A tyrosine on one of the target's helices lies among the leucines, glycines and arginines that make up this binding site. The target is a reverse transcriptase zinc-binding domain-containing protein from Paniceae, possibly a single domain of it, and the binder is a 118-residue nanobody. Every structure and binding outcome here is computed; nothing is measured.

Target sequence: MEDIGHIFVSCPRAREVWRRLGILPGMEICTYPWLVGRSLGLPSSTHMDVVLLILWHIWKARNAAIFDKHVMSSADVLRRTTQDMDSWRCRYKRYAEEWDVWRGYIAGCI

Starting nanobody: EVQLLESGGGEVQPGGSLRLSCAASGFTFSNYNMHWYRQAPGKQREWVSTIQYTGRPVYAESVKGRFTISRDNAKNTLYLQMSSLRAEDTAVYYCARGSSFLGAPDVWGQGTLVTVKP

Predicted starting complex, target first:
């Protein structure tokens, strides 16, 4: 049975996403997701929401491969993440500058 | 002892260029993401650019196309080539070590001042 650590960490699909972001993945992604990528030095006010959005798109890419037979590249995962960040931006108006820094970083990794 | 030492700051006219260097010691440089930050008078420190341990550069939107980050792992040195400098680029520039695991940048240099004269 596939577990959370495989889906988000050890699967080649997931590992390539983290590598593009400059993150060496480990089991701590599952245990302490709010700590993932803090070494990047990006704004903390939106950190958790952005990390969760990245995890969401990794999970969707896994489902597309398994159920729809559609393979997404790690660049596609990040591109879809930035598209959702654009759609969600209005929810973060008080933190818009911080949101935009995260978006710019992720876009630079595509 | 882990150390980062910035150099190359100075005064420059608008449109001019400068190259900043950051000499790193006391750690395996090639294993770490490295960053440039800057702090203008009266403002919070802001992220400028990152070069990942893989060599992939990433830039803040305000500097994209004008600044180039690079690293030389054989010399344990981080660089920031700045061109088309503007008055708003005036700041103290800091080199910082990041890791890909569990933390904010944990080692900072003392900074080097860049002044773009009007």
């Amino acid at each position: 049975m596939e577990d959370i650590g495989h889906i988000f960490v050890s699967c080649p699909r997931a590992r390539e996403v983290w590598r593009r972001l400059g993150i060496l993945p480990g089991m701590e992604i599952c245990t302490y997701p709010w700590l993932v990528g803090r070494s990047l030095g990006l704004p903390s006010s939106t950190h958790m929401d952005v990390v969760l959005l990245i995890l969401w798109h990794i999970w969707k890419a896994r489902n597309a491969a398994i159920f729809d037979k559609h393979v997404m590249s790690s660049a596609d995962v990040l591109r879809r993440t930035t598209q959702d960040m654009d759609s969600w931006r209005c929810r973060y108006k008080r933190y818009a500058e911080e949101w935009d820094v995260w978006r710019g970083y992720i876009a630079g990794c595509i | 002892e882990v150390q980062l030492l910035e150099s190359g700051g100075g005064e420059v006219q608008p449109g001019g260029s400068l190259r900043l260097s950051c000499a790193a010691s006391g750690f395996t440089f090639s294993n770490y993401n490295m960053h440039w930050y800057r702090q203008a008078p009266g403002k919070q420190r802001e992220w400028v650019s990152t070069i990942q341990y893989t060599g992939r550069p990433v830039y803040a939107e305000s500097v994209k196309g004008r600044f180039t980050i690079s690293r030389d792992n054989a010399k344990n040195t981080l660089y920031l080539q700045m061109s088309s400098l503007r008055a708003e680029d005036t700041a103290v520039y800091y080199c910082a070590r990041g890791s890909s695991f569990l933390g904010a940048p944990d080692v900072w240099g003392q900074g080097t001042l860049v002044t773009v004269k009007p």

Numbering runs sequentially along each chain, with no antibody scheme. Residues belong to the binder unless marked as the target's. At the outset, W47, T50 and V58 rest against target Y105, while the CDR3 loop reaches target L24, E28, L35 and S39. This design is the first lead.

## Candidate 1: Y53F/V58L

In CDR2, Y53 lies against target G22 and V58 against target Y105. After Y53F/V58L, the binder is predicted to hold on more loosely than the current lead. It has no reliable placement, and either mutation could be responsible.

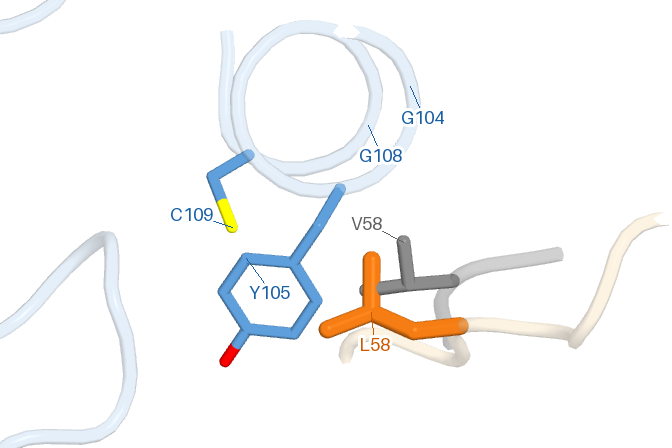
V58L beside target G104, Y105, G108 and C109, with the old side chain gray, the new one orange and target residues blue. The close-ups each come from a single predicted structure, whose polar contacts are dashed; the description keeps to bonds found in a majority of the models.

## Candidate 2: N33Y/Q52L

N33 in CDR1 hydrogen-bonds to the backbone of target G22, while Q52 in CDR2 bonds to the target's R20 and L21 backbone and to its Y105. With these two replaced, predicted binding suffers. The pose becomes uncertain, plausibly because the lost amides anchor it.

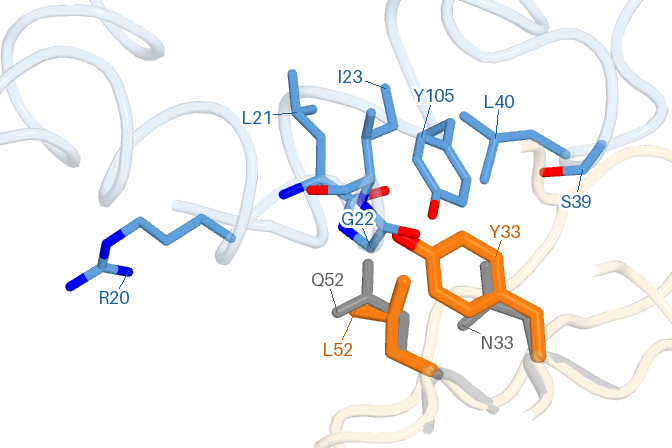
N33Y/Q52L overlaid on the earlier pose, near target R20, L21, G22 and Y105.

## Candidate 3: Y53V/S100L

Y53 touches target G22, and S100 in CDR3 touches target L24. Modelled binding deteriorates versus the current lead. No dependable arrangement emerges to explain why.

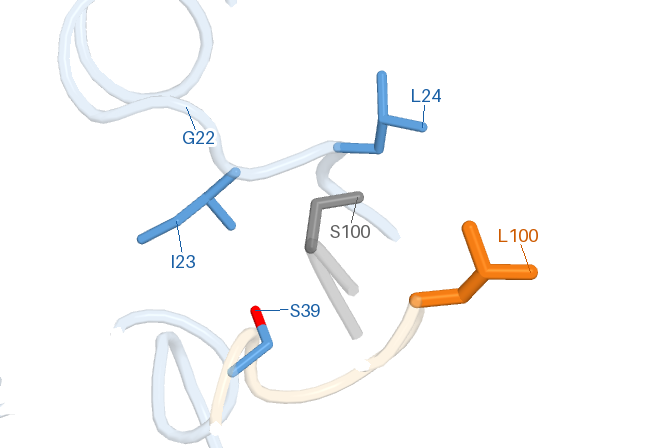
S100L overlaid on the earlier pose, near target G22, I23, L24 and S39.

## Candidate 4: T54S/L102Y

T54 in CDR2 grazes target R19, while L102 in CDR3 sits against target E28 and L35. The expected effect of T54S/L102Y is weaker binding. The binder cannot be placed confidently, and the two effects cannot be separated.

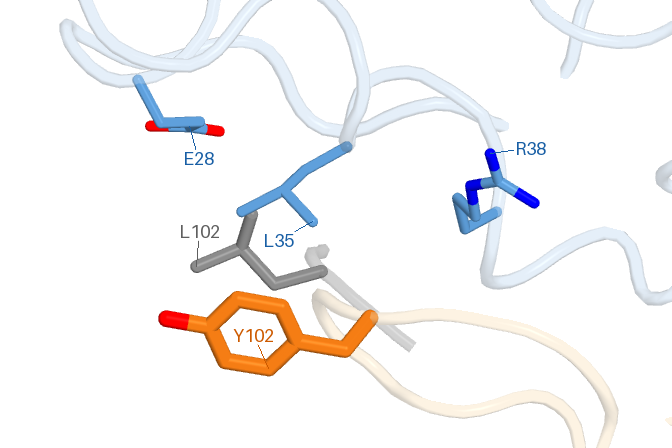
L102Y beside target E28, L35 and R38.

## Candidate 5: Q52I

Q52, which bonds to target R20, L21 and Y105, now changes alone. With Q52I, the modelled complex seems more loosely bound. Its geometry is uncertain, probably because isoleucine's side chain cannot make glutamine's hydrogen bonds. That also fits the leucine in candidate 2.

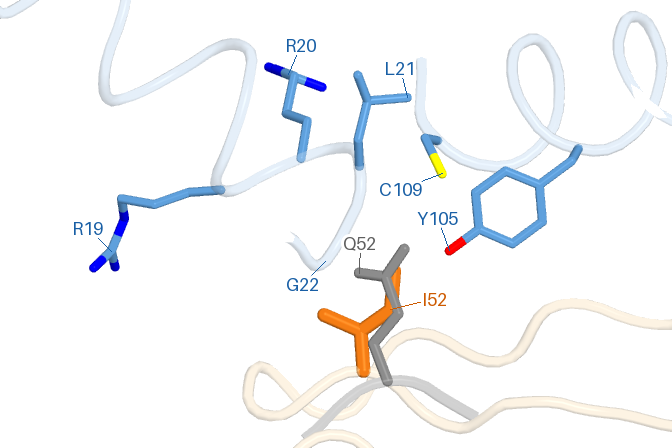
Q52I among target R20, L21, G22 and Y105.

## Candidate 6: V58T

V58 meets the ring of target Y105. After V58T, the binder's predicted grip is looser than the current lead's, and its position is unresolved. Threonine keeps valine's shape but swaps a methyl for a hydroxyl, suggesting that this spot prefers a nonpolar surface. The leucine in candidate 1 cautions that shape may matter too.

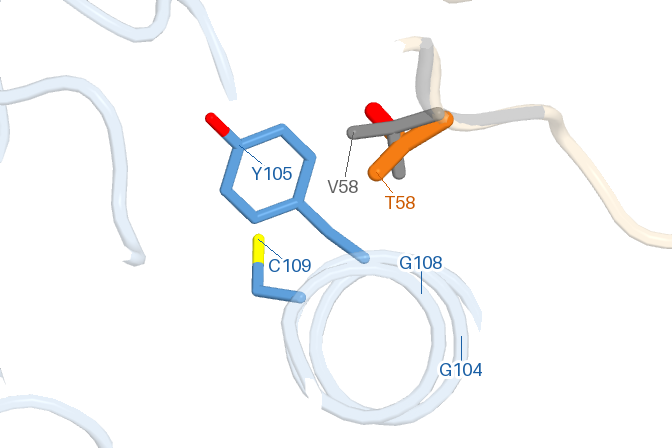
V58T beside target G104, Y105, G108 and C109.

## Candidate 7: S99G

S99 in CDR3 hydrogen-bonds through its backbone to target S39. With its side chain removed, predicted binding improves, and S99G becomes the current lead. G99 only brushes target S39, so its own contacts do not explain the gain. Glycine permits more backbone angles and may let the loop settle more comfortably.

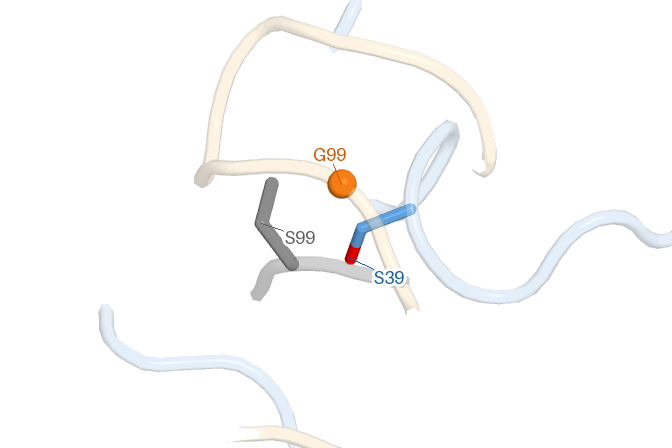
S99G beside target S39.

## Candidate 8: R56N/G99H

R56 in CDR2 lies against target C109 and bonds to its backbone, despite the nearby positive charge of target R20. G99 skims target S39. Computed binding deteriorates with R56N/G99H.

N56 keeps only faint contacts. H99 makes a backbone bond to target S39, but F101 loses its packing against target I23, I29 and V36. Either the lost arginine contacts or a shifted CDR3 could account for the result.

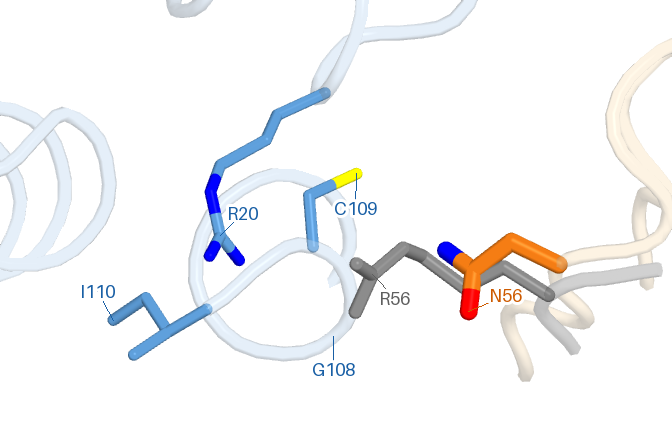
R56N near target R20, G108, C109 and I110.

## Candidate 9: S100K/G103E

In CDR3, S100 now scarcely reaches target S39, while G103 shares a backbone-to-backbone hydrogen bond with it. The expected effect of S100K/G103E is stronger binding, and both mutations join the current lead.

E103 keeps that bond, and K100 remains peripheral. G99 gains its own backbone bond to target S39, and L102 gains target V36, although F101 leaves target I23, I29 and V36. The loop may be better seated, but neither mutation can take the credit alone.

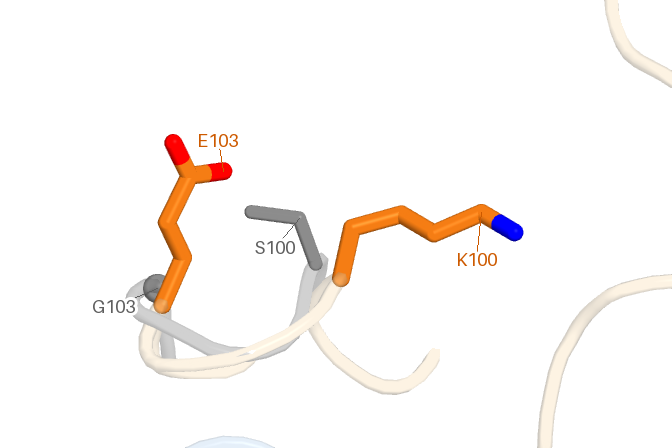
S100K/G103E, with no target residue close enough to draw.

## Candidate 10: A104G

A104 in CDR3 makes only glancing contact with target R38 and S39. With A104G, the predicted complex seems more loosely bound. G104 touches just as lightly, but G99 loses its bond to target S39. Alanine may therefore help by holding the loop in shape.

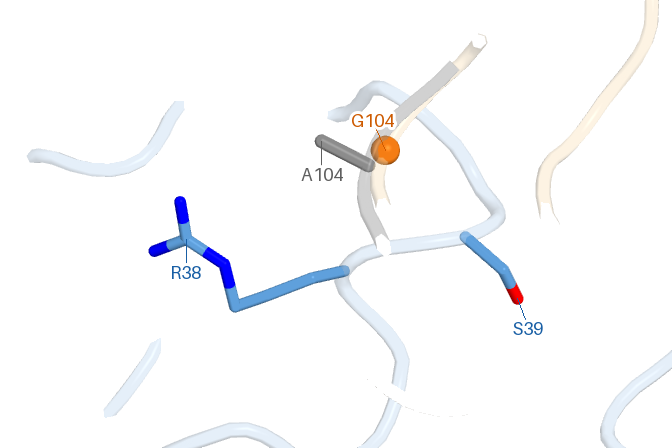
A104G beside target R38 and S39.

## Candidate 11: N31D

N31 in CDR1 has no consistent contact with the target. After N31D, the binder is predicted to hold on about as tightly as the current lead, which stays unchanged. D31 finds no partner either, so the added charge probably matters little here.

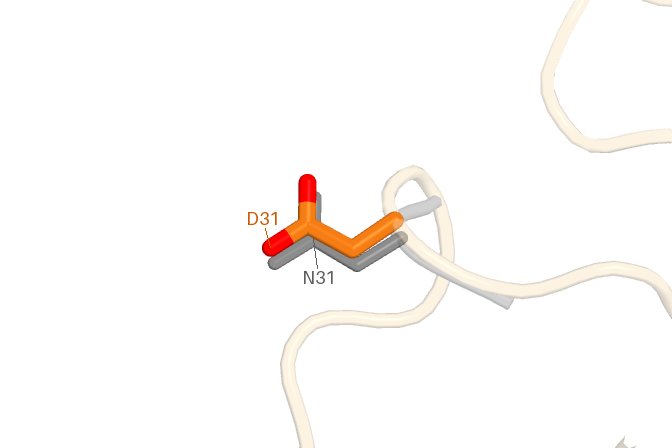
N31D, with no target residue within drawing range.

## Candidate 12: E103D

E103 pairs its backbone with that of target S39. When it is shortened to aspartate, predicted binding suffers badly, and no trustworthy pose remains. The charge is unchanged, so reach or backbone preference is the likelier cause. Even a conservative mutation can be costly in a binding loop.

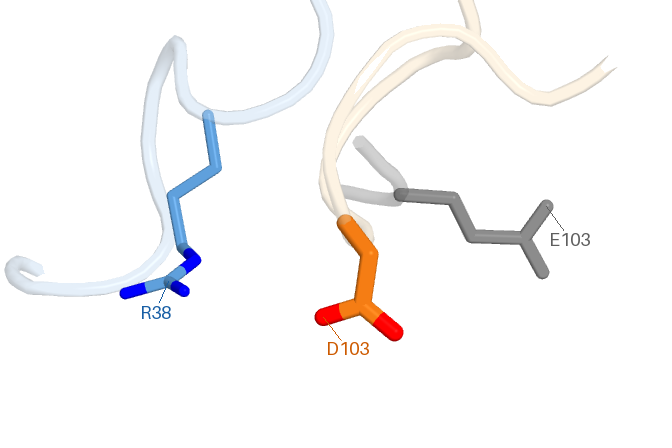
E103D beside target R38.

## Candidate 13: P57A

P57 in CDR2 just reaches target G108. Modelled binding holds steady with P57A, and the current lead keeps its proline. A57 makes the same marginal contact, suggesting that the rigid ring contributes little.

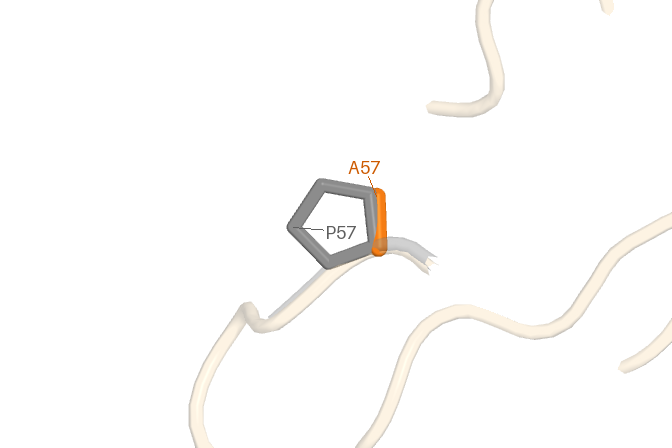
P57A, with no target residue near enough to show.

## Candidate 14: L102Q

L102 nestles against target E28, Y32, L35 and V36. The expected effect of L102Q is weaker binding. Q102 adds hydrogen bonds to target E28 and the backbone of target G37, but loses target Y32, and G99 loses its bond to target S39. Polar groups must give up water to bond at an interface, and here the exchange apparently does not pay.

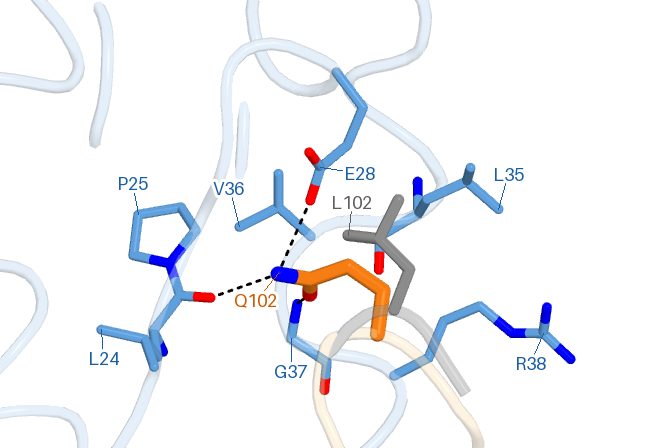
L102Q among target E28, L35, V36 and G37.

## Candidate 15: H35L/Y53E

H35 in CDR1 rests on target L40, and Y53 on target G22 and L24. With H35L/Y53E, the modelled complex seems more tightly bound, and both mutations carry forward.

L35 of the binder only grazes target L40 and G41, E53 has no lasting contact, and R56 loses its bond to target C109. These thinner contacts do not explain the improvement, nor show which mutation supplies it.

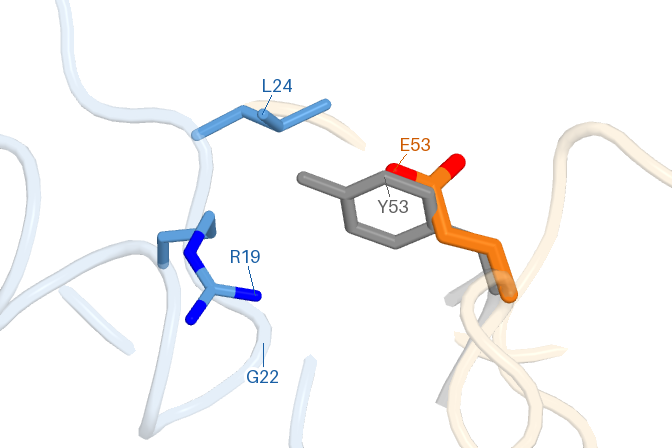
Y53E near target R19, G22 and L24.

## Candidate 16: L102W

L102 now lies against target E28, Y32 and L35. After L102W, the binder is predicted to hold on more tightly, making this the current lead. W102 packs only against target L35, where its broad indole may fit especially well. Aromaticity alone may not suffice, since tyrosine here fares worse in candidate 4, albeit alongside T54S and in an earlier loop.

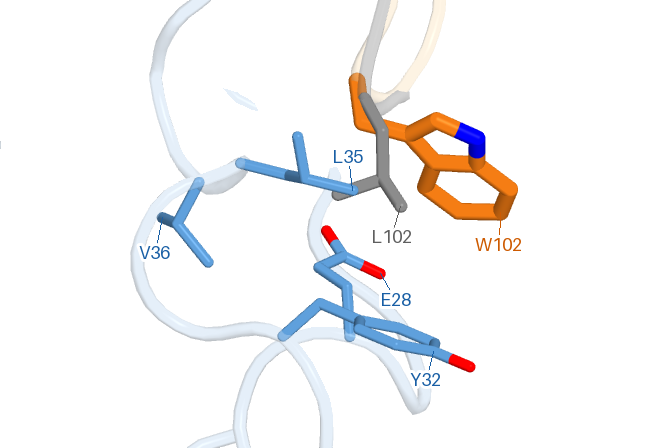
L102W beside target E28, Y32, L35 and V36.

## Candidate 17: F101E/P105F

In CDR3, F101 leans on target L24, and P105 on target S39 and G41. With both replaced, predicted binding suffers severely. E101 still meets target L24, while F105 keeps only target G41. Placing a charge against leucine and removing proline's restraint on the loop are both plausible costs.

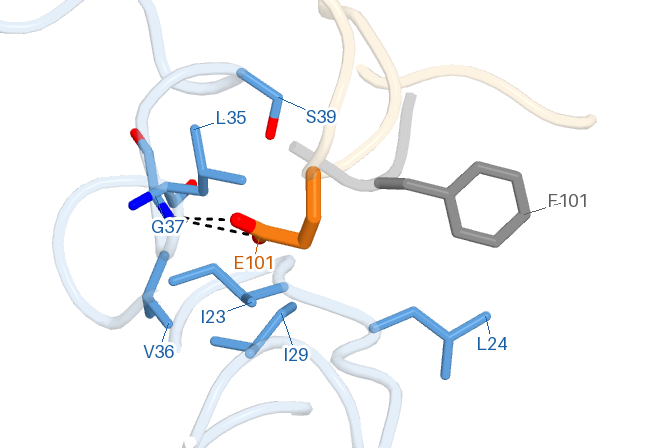
F101E among target I23, L24, I29 and V36.

## Candidate 18: G99S/E103G

G99 bonds backbone to backbone with target S39, while E103 now only skirts target R38 and S39. With both starting residues restored, computed binding deteriorates sharply, and the binder has no settled placement. This agrees with candidates 7 and 9 and suggests that the loop's shape depends on one or both positions.

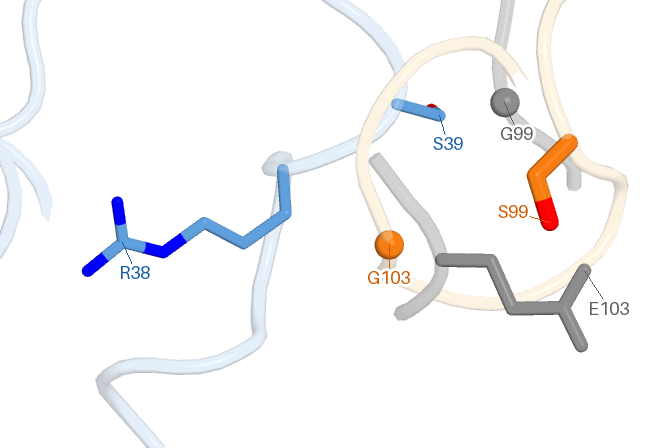
G99S/E103G beside target R38 and S39.

## Candidate 19: V58Q/G99E

V58 sits against target Y105 and G108, and G99 bonds to target S39. The expected effect of V58Q/G99E is much weaker binding. The pose is unreliable, but a polar group beside the target's tyrosine and a side chain at position 99 both echo earlier setbacks.

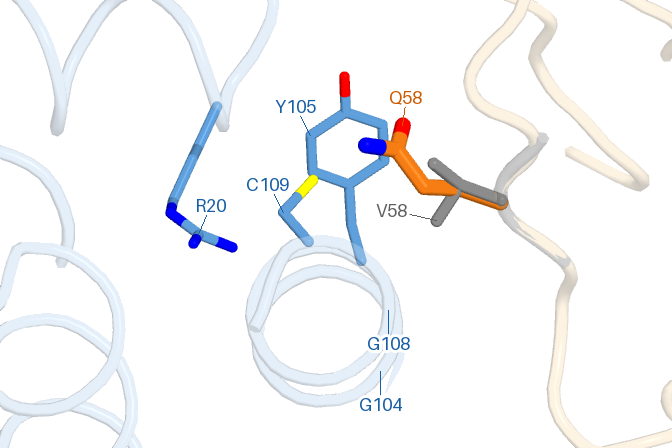
V58Q overlaid on the earlier pose, near target G104, Y105, G108 and C109.

## The resulting design

The best design is candidate 16, carrying H35L/Y53E/S99G/S100K/L102W/G103E. It is predicted to bind far better than the starting nanobody, with a confidently modelled interface.

Final sequence: EVQLLESGGGEVQPGGSLRLSCAASGFTFSNYNMLWYRQAPGKQREWVSTIQETGRPVYAESVKGRFTISRDNAKNTLYLQMSSLRAEDTAVYYCARGGKFWEAPDVWGQGTLVTVKP

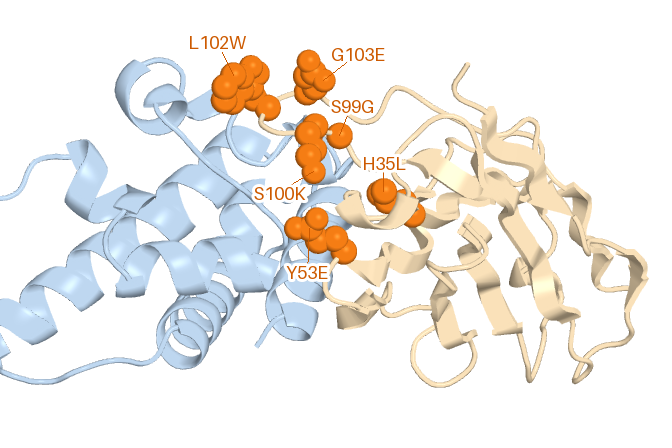
The whole final complex, with the target pale blue, the binder pale orange and the mutated side chains as orange spheres.

## What this target wants

The predictions favor close packing around target Y105, supplied by W47, T50 and a compact, nonpolar V58. They also favor polar side chains that reach the target's exposed backbone: Q52 to target R20 and L21, N33 to target G22, and Y37 to target G41. Among these positions, only Q52 and V58 are tested individually.

In CDR3, the favored arrangement has glycine at 99 bonding to the backbone of target S39, hydrophobic F101 and W102 against target L24 and L35 respectively, and P105 against target S39 and G41. E103 and A104 are worth keeping despite their light contact, probably because they shape the loop. Positions 31 and 57 tolerate the mutations tried.

The predictions argue against aliphatic replacements for Q52, polar side chains at 58 or 102, and shortening E103 or A104. On the less direct evidence of paired mutations, they also discourage restoring a side chain at 99, or placing a charge at 101 together with a bulky ring at 105.